Engineer: The site on Myxococcia RaiA mixes exposed nonpolar side chains on strands and loops with nearby lysines and arginines. How does a helical, 70-residue minibinder cover the greasy part while accommodating the charges?

Target: MELTVVNKLSPQNRTETNEAFVRKHLEVKLGKIEQRWGKPVAVRVTTEEQPVGFAVTVALLGDQEFVARAFSQKLPKAVDAAVDKLTRQFEIHNEKREGRERQRRSPAGKVATEY

Starting binder: MNEFERSILAFFGRSLEKLREWYEFQTEEFADFIARADPGDEDDREDAEFFRQVIRATESLIARVEAENQ

The two are predicted to dock like this:
């Protein structure tokens, strides 16, 4: 996994601890996606202070691109929410691919369920 | 004007376009949060109240700017 962290936080929230937390958290949560993908992925994370709270954008960059953005009062929760949205996009993509393959391969599948 | 209204106004100004985009973003994020939140969890109840305060503040600002334009 190649991970880039873009930090758009104020100086008081731009700490080595926050960057290390974000990096470790994403490596754990996104490692399963990389394993299923079968190739190394490039990940870009942008952490951004809002008028109140934090926005986090996570992008998986590869053969397919997945981008998600989330908001929370707390930075760790915003990261978790963004990753959860990204994971759901990845799962939906896989379901569409599996559905198309099943439909192409098995017109008889419809006949079988009728019987 | 409360602190949330002041902060949001300072950030977006009197732009109805930006305030409405922020409002839609916040309402979508609140809905997503509520779908996964545990109402028995104190931290989740506190986070829900934070979202409500942001949304109420944004609604108040939009109403104020609309009234000023009319």
């Amino acid at each position: 996994m190649e991970l880039t962290v873009v930090n758009k936080l104020s100086p008081q929230n731009r700490t080595e601890t926050n960057e290390a937390f974000v990096r470790k958290h994403l490596e754990v949560k996104l490692g399963k996606i990389e394993q299923r993908w079968g190739k190394p992925v490039a990940v870009r994370v942008t952490t951004e202070e809002q008028p109140v709270g934090f926005a986090v954008t996570v992008a998986l960059l590869g053969d397919q691109e997945f981008v998600a953005r989330a908001f929370s009062q707390k930075l760790p929760k915003a990261v978790d929410a963004a990753v959860d949205k990204l994971t759901r996009q990845f799962e939906i993509h896989n379901e569409k691919r599996e559905g198309r393959e099943r439909q192409r391969r098995s017109p008889a599948g419809k006949v079988a369920t009728e019987y | 004007m409360n602190e949330f209204e002041r902060s949001i106004l300072a950030f977006f100004g009197r732009s109805l376009e930006k305030l409405r985009e922020w409002y839609e973003f916040q309402t979508e994020e609140f809905a997503d949060f509520i779908a996964r939140a545990d109402p028995g969890d104190e931290d989740d109840r506190e986070d829900a109240e934070f979202f409500r305060q942001v949304i109420r503040a944004t609604e108040s600002l939009i109403a104020r700017v609309e009234a000023e334009n009319q």

Analyst: All structures and binding outcomes here are computed, not measured. Each round is compared with the baseline, the best binder so far.

Engineer: Take F4S/F12L/F25Y. Binder F4 touches target V52, F12 target P51, and F25 target R69 and F71. Is this likely to harm binding?

Analyst: Yes, severe harm is predicted. The binder cannot be placed reliably, so contacts offer no explanation. Altering all these phenylalanines may remove too much nonpolar coverage.

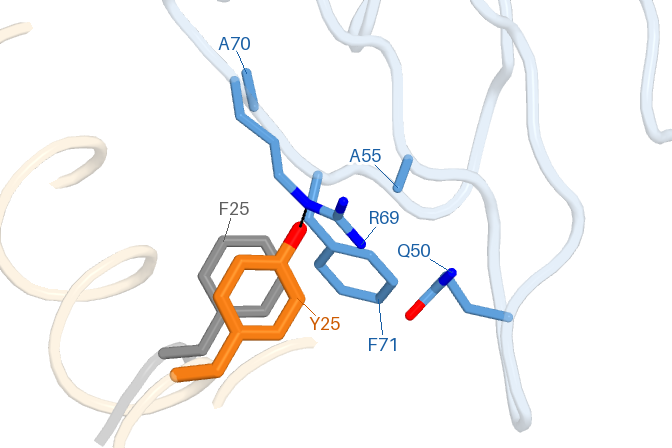
F25Y near target R69, A70 and F71, with old side chains gray, new ones orange and target residues blue. Here and below, any dashes link polar atoms that lie close in one sampled model; the text follows the consensus of the predictions, so the two can differ.

Engineer: In F11R/E29S/V54A, F11 touches target P51 and V54 target V52, while E29 hydrogen-bonds to target F71's backbone and pairs with K85. Bad news?

Analyst: Yes, predicted binding suffers greatly. R11 pairs with target E48, and S29 keeps the backbone bond but loses the salt bridge. A54 no longer reaches V52, and that lost coverage may contribute.

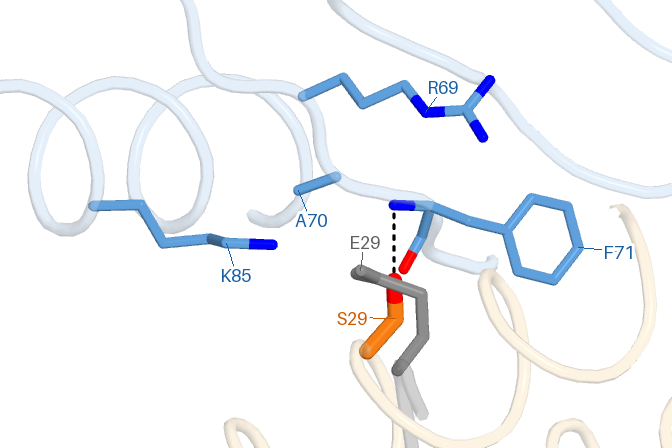
E29S near target A70, F71 and K85.

Engineer: Next is S7K/E29S/D47E. S7 grazes target P51 and V52, E29 is as before, and D47 pairs with target K77. Is an improvement predicted?

Analyst: Yes, an improvement, and all three enter the baseline. K7 lies against target P51 and V52, while E47 hydrogen-bonds to target S72 and Q73's backbone. S29 recedes, and binder F25 gains target A55 and A70. Longer reach at 7 and 47 plausibly helps, though neither is isolated.

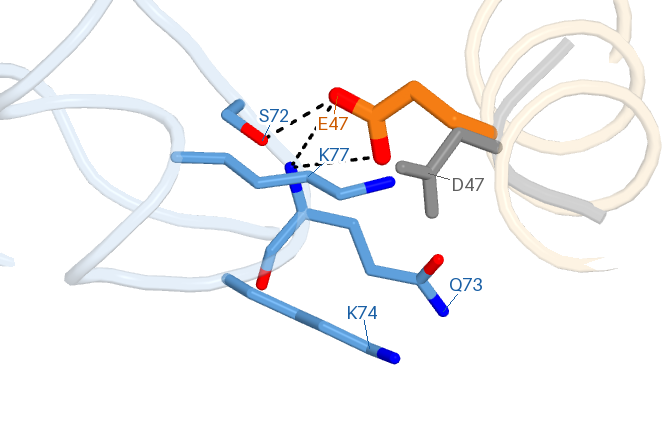
D47E near target S72, Q73 and K77.

Engineer: Consider K7F/D41S/E47D. K7 covers target P51 and V52, loop residue D41 has no lasting contact, and E47 bonds to target S72 and Q73. Would switching improve our hit?

Analyst: No, a predicted setback. F7 keeps those contacts and S41 stays clear. D47 returns to target K77, suggesting that this salt bridge poorly replaces glutamate's hydrogen bonds.

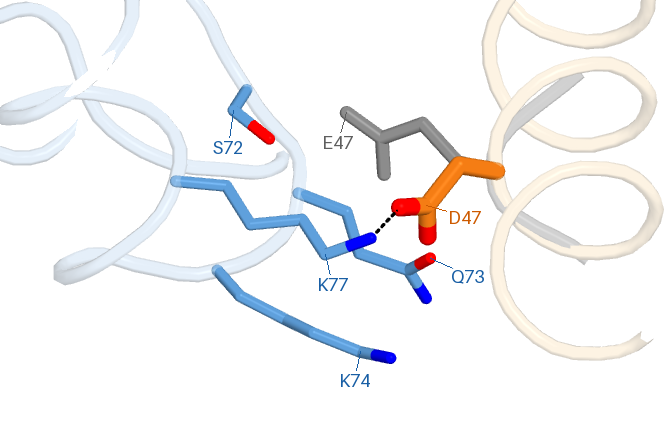
E47D near target S72, Q73 and K77.

Engineer: Categorise F4Y/F25M/E28D. F4 meets target V52, F25 spans target A55, R69, A70 and F71, and E28 pairs with target K85.

Analyst: Affinity-reducing, as modelled. Y4 and D28 keep their partners, but M25 only skims the surface, and binder D32 loses its bridge to target K85. Flexible methionine probably covers the strands less well than a flat ring.

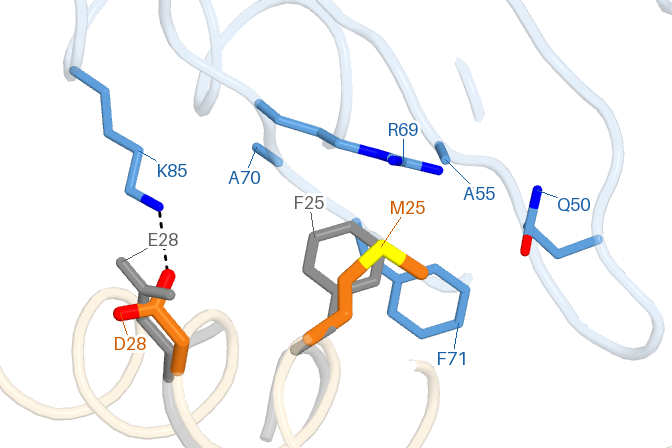
F25M and E28D near target R69, F71 and K85.

Engineer: With F11K/S29W/D32W, F11 starts against target P51, S29 grazes target A70 and F71, and D32 pairs with target K85. Does affinity stay intact?

Analyst: No, computed affinity drops sharply. K11 retains P51, and both tryptophans contact the target, W29 extensively. However, the salt bridge from 32 goes and binder F25 loses target A70, so the bulk may disturb a better fit.

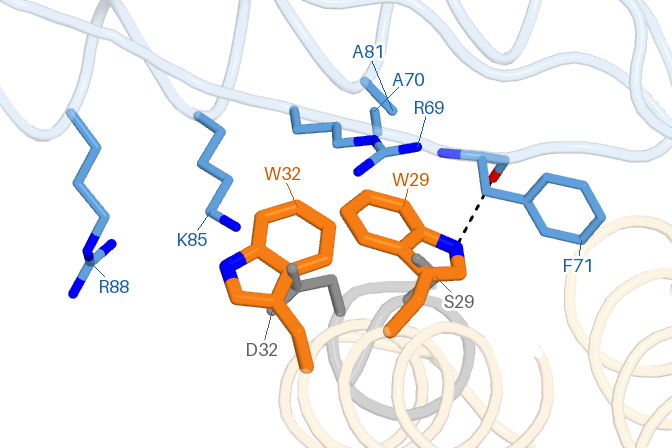
S29W and D32W near target F71, A81 and K85.

Engineer: Now F11E/E28L/E47I. F11 touches target P51, E28 pairs with target K85, and E47 bonds to target S72 and Q73. Likely harmful?

Analyst: Yes, very harmful in the prediction. E11 retains P51, L28 loses contact, and I47 leans on target K77. Hydrocarbon side chains cannot make the lost polar interactions, which probably costs binding.

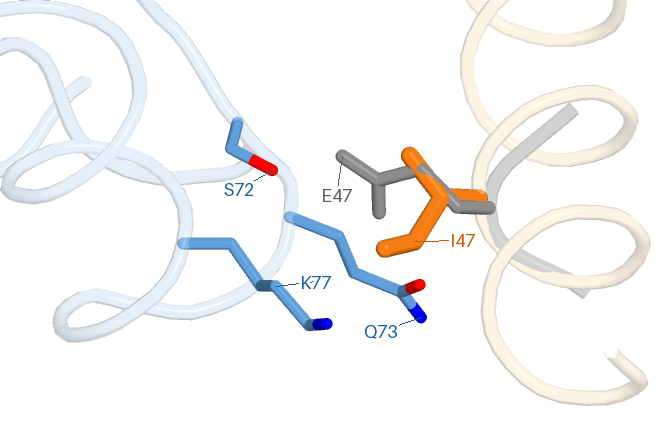
E47I near target S72, Q73 and K77.

Engineer: In F11Y/F12Y/V54Q, both phenylalanines touch target P51, and V54 touches target V52. Is that bad news for binding?

Analyst: Yes, modelled binding suffers. All three keep their partners, but binder K7 and I8 lose P51. Polar groups may be costly to bury against this nonpolar loop tip.

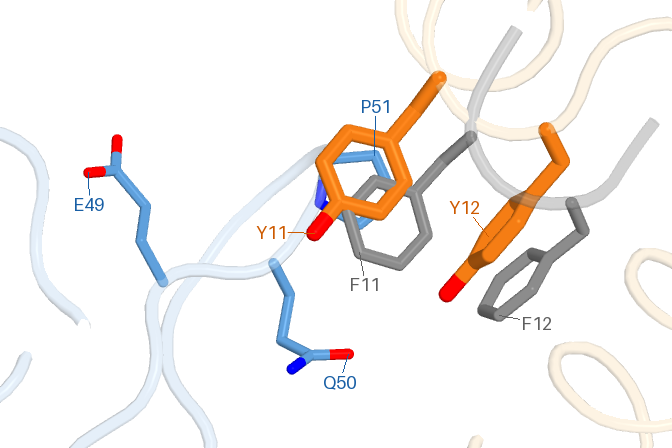
F11Y and F12Y near target Q50 and P51.

Engineer: Take Q26Y/E47D/F50V. Q26 touches target F71, E47 bonds to target S72 and Q73, and F50 spans target V52, F71 and Q73. Is this predicted to beat the baseline?

Analyst: No, a large step backward. Y26 retains F71, and D47 bonds to Q73 and pairs with target K74 and K77, but loses S72. V50 reaches only Q73, so the extra salt bridges apparently cannot offset the losses.

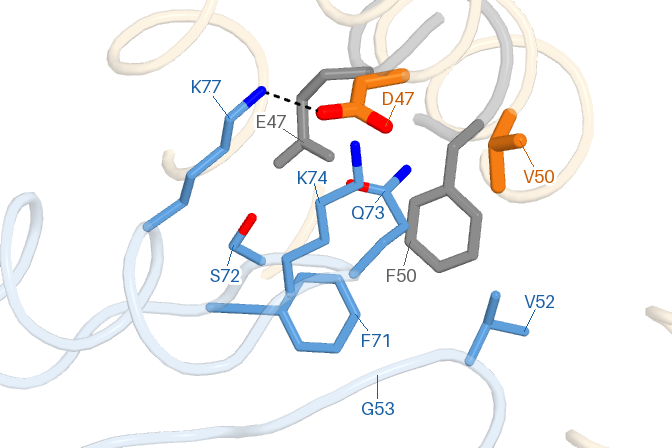
E47D and F50V near target V52, F71, S72 and Q73.

Engineer: Next, F11R/D43E/F51M. Binder F11 touches target P51, D43 grazes target K77, and binder F51 touches target F71. Would switching improve our hit?

Analyst: Yes, a predicted improvement, so all three join the baseline. R11 keeps P51 and pairs with target E48, E43 pairs with target K74, and M51 retains F71. Adding charge pairs while keeping nonpolar coverage probably helps. F11R also featured in a losing round, so its companions matter.

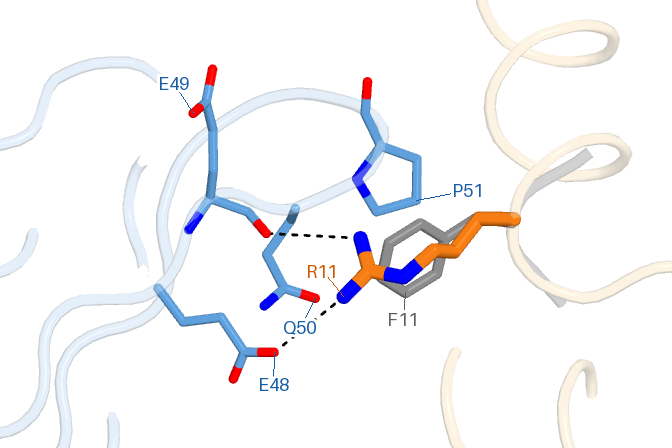
F11R near target E48 and P51.

Engineer: Categorise F12Y/Q26P/E47D. F12 touches target P51, Q26 touches target F71, and E47 bonds to target S72 and Q73.

Analyst: Strongly affinity-reducing, by prediction. Y12 and P26 keep their partners, while D47 merely touches target K77. Besides those lost hydrogen bonds, proline may distort the second helix, since it lacks a backbone amide hydrogen.

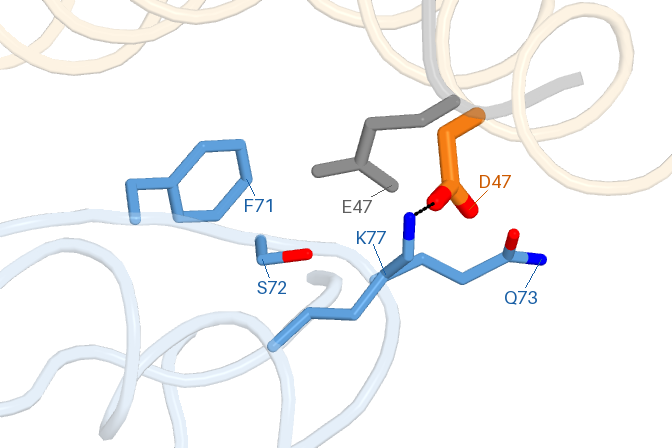
E47D near target S72, Q73 and K77.

Engineer: In F25Y/R36Y/V54I, F25 spans the target's strands, R36 sits against like-charged target R88, and V54 touches target V52. Is affinity preserved?

Analyst: No, predicted affinity falls steeply. Y36 retains R88 and I54 adds target F71. Y25 hydrogen-bonds to target R69 but abandons A55, A70 and F71, and binder R11 and E28 lose their salt bridges. The hydroxyl may pull the ring out of place.

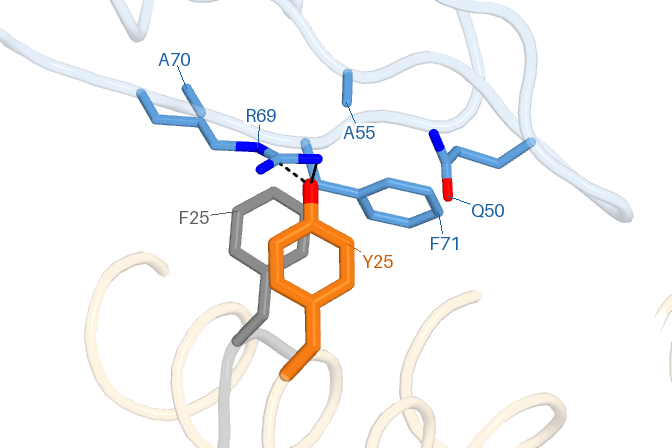
F25Y near target A55, R69, A70 and F71.

Engineer: Consider I8M/E47L/M51Y. I8 grazes target P51, E47 bonds to target S72 and Q73, and M51 touches target F71. Is harm likely?

Analyst: Yes, heavy harm is expected. M8 settles against P51 and Y51 bonds to F71's backbone. But L47 cannot keep glutamate's hydrogen bonds, and binder D44 loses its bridge to target K77; these losses may outweigh the gains.

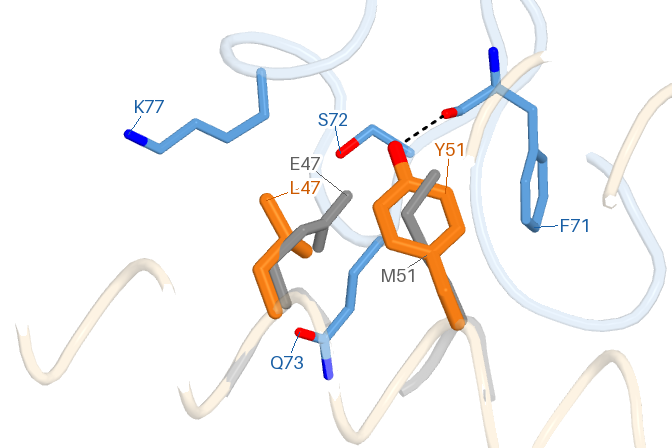
E47L and M51Y near target F71, S72 and Q73.

Engineer: Now F12Y/S29E/E47D. F12 touches target P51, S29 grazes target F71, and E47 bonds to target S72 and Q73. Bad news?

Analyst: Yes, computed binding suffers. Y12 retains P51, D47 shifts to target K77, and E29 regains target F71's backbone and K85. Binder E28 loses K85 and F25 loses target A70, suggesting that E29 competes with its neighbours.

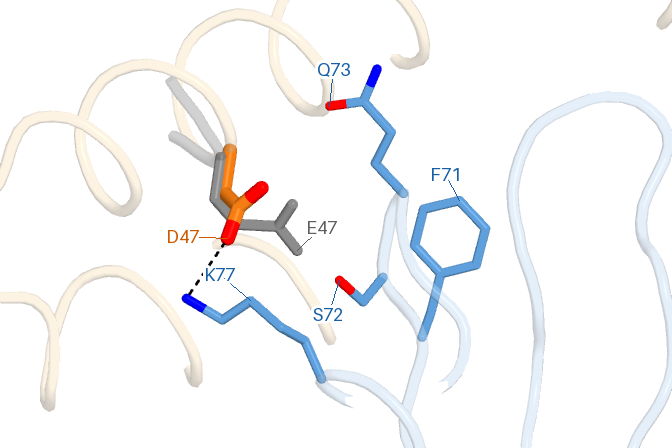
E47D near target S72, Q73 and K77.

Engineer: With F12V/S29F/F50Y, F12 starts against target P51, S29 grazes target F71, and F50 spans target V52, F71 and Q73. Is an improvement predicted?

Analyst: No, a major step backward. No dependable bound arrangement emerges, so contacts cannot explain it. Crowding at 29 or altered packing at 12 and 50 could contribute.

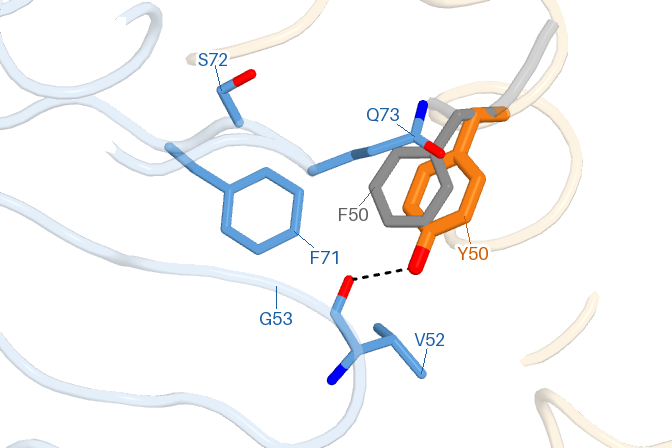
F50Y near target V52, F71 and Q73.

Engineer: Take F12Y/F25D/F50L. F12 touches target P51, while F25 and F50 share target F71. Would switching improve our hit?

Analyst: No, a large predicted setback. Y12 retains P51, but D25 loses contact and L50 keeps only target Q73. Stripping both rings from F71 is the likely cause.

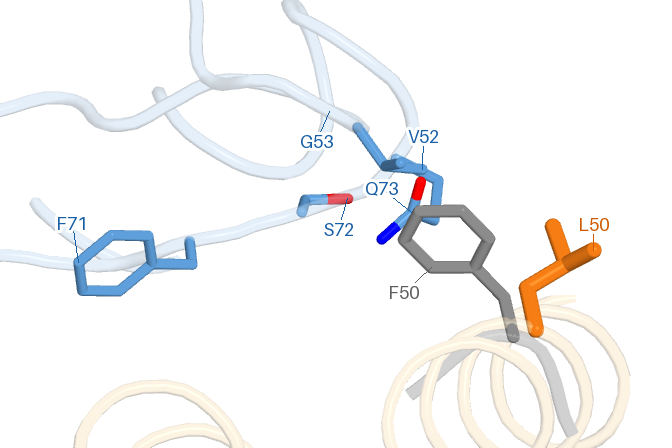
F50L near target V52, F71 and Q73.

Engineer: Categorise F4Y/S29A/D32P. F4 touches target V52, S29 grazes target F71, and D32 pairs with target K85.

Analyst: Affinity-reducing, as computed. Y4 and A29 keep similar contacts, but positions 28 and 32 both lose their bridges to target K85. Proline probably hurts by removing a charge and straining the helix.

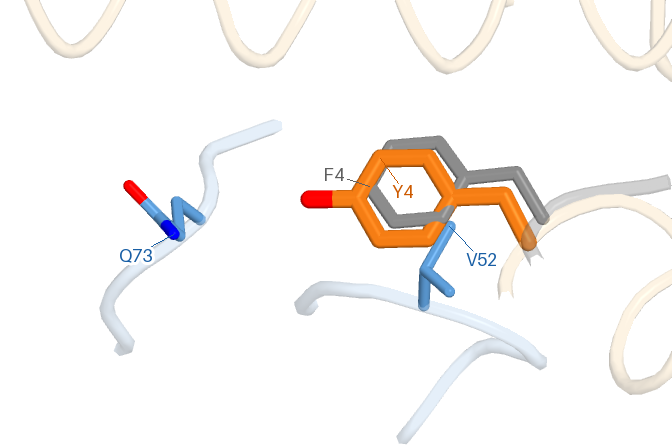
F4Y near target V52 and Q73.

Engineer: Which design comes out best?

Analyst: The one carrying S7K/F11R/E29S/D43E/D47E/F51M, predicted to be far better than the start: MNEFERKILARFGRSLEKLREWYEFQTESFADFIARADPGDEEDREEAEFMRQVIRATESLIARVEAENQ

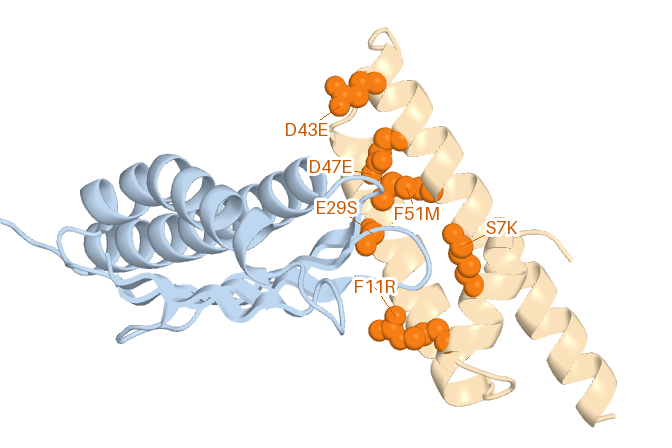
The final complex, target pale blue and binder pale orange, with side chains that differ from the start as orange spheres.

Engineer: What does this target want from a binder?

Analyst: The predictions favor nonpolar coverage of target P51, V52 and F71, ringed by polar partners. Binder F4, F12, W22, F25, F50, M51 and V54 supply that coverage, with Q26 alongside. The long side chains of K7 and R11 lie against the loop, and R11 also reaches target E48.

They favor glutamate at binder 47 for target S72 and Q73, and a small residue at 29. Acids at 28 and 32 suit target K85, while those at 43 and 44 suit target K74 and K77.

They disfavor replacing the phenylalanines at 4, 12, 25 and 50, even with tyrosine, as well as shortening 47 or making it nonpolar, adding bulk at 29, and putting proline in the second helix. Replacements always come in groups here, so each single-position preference remains an inference.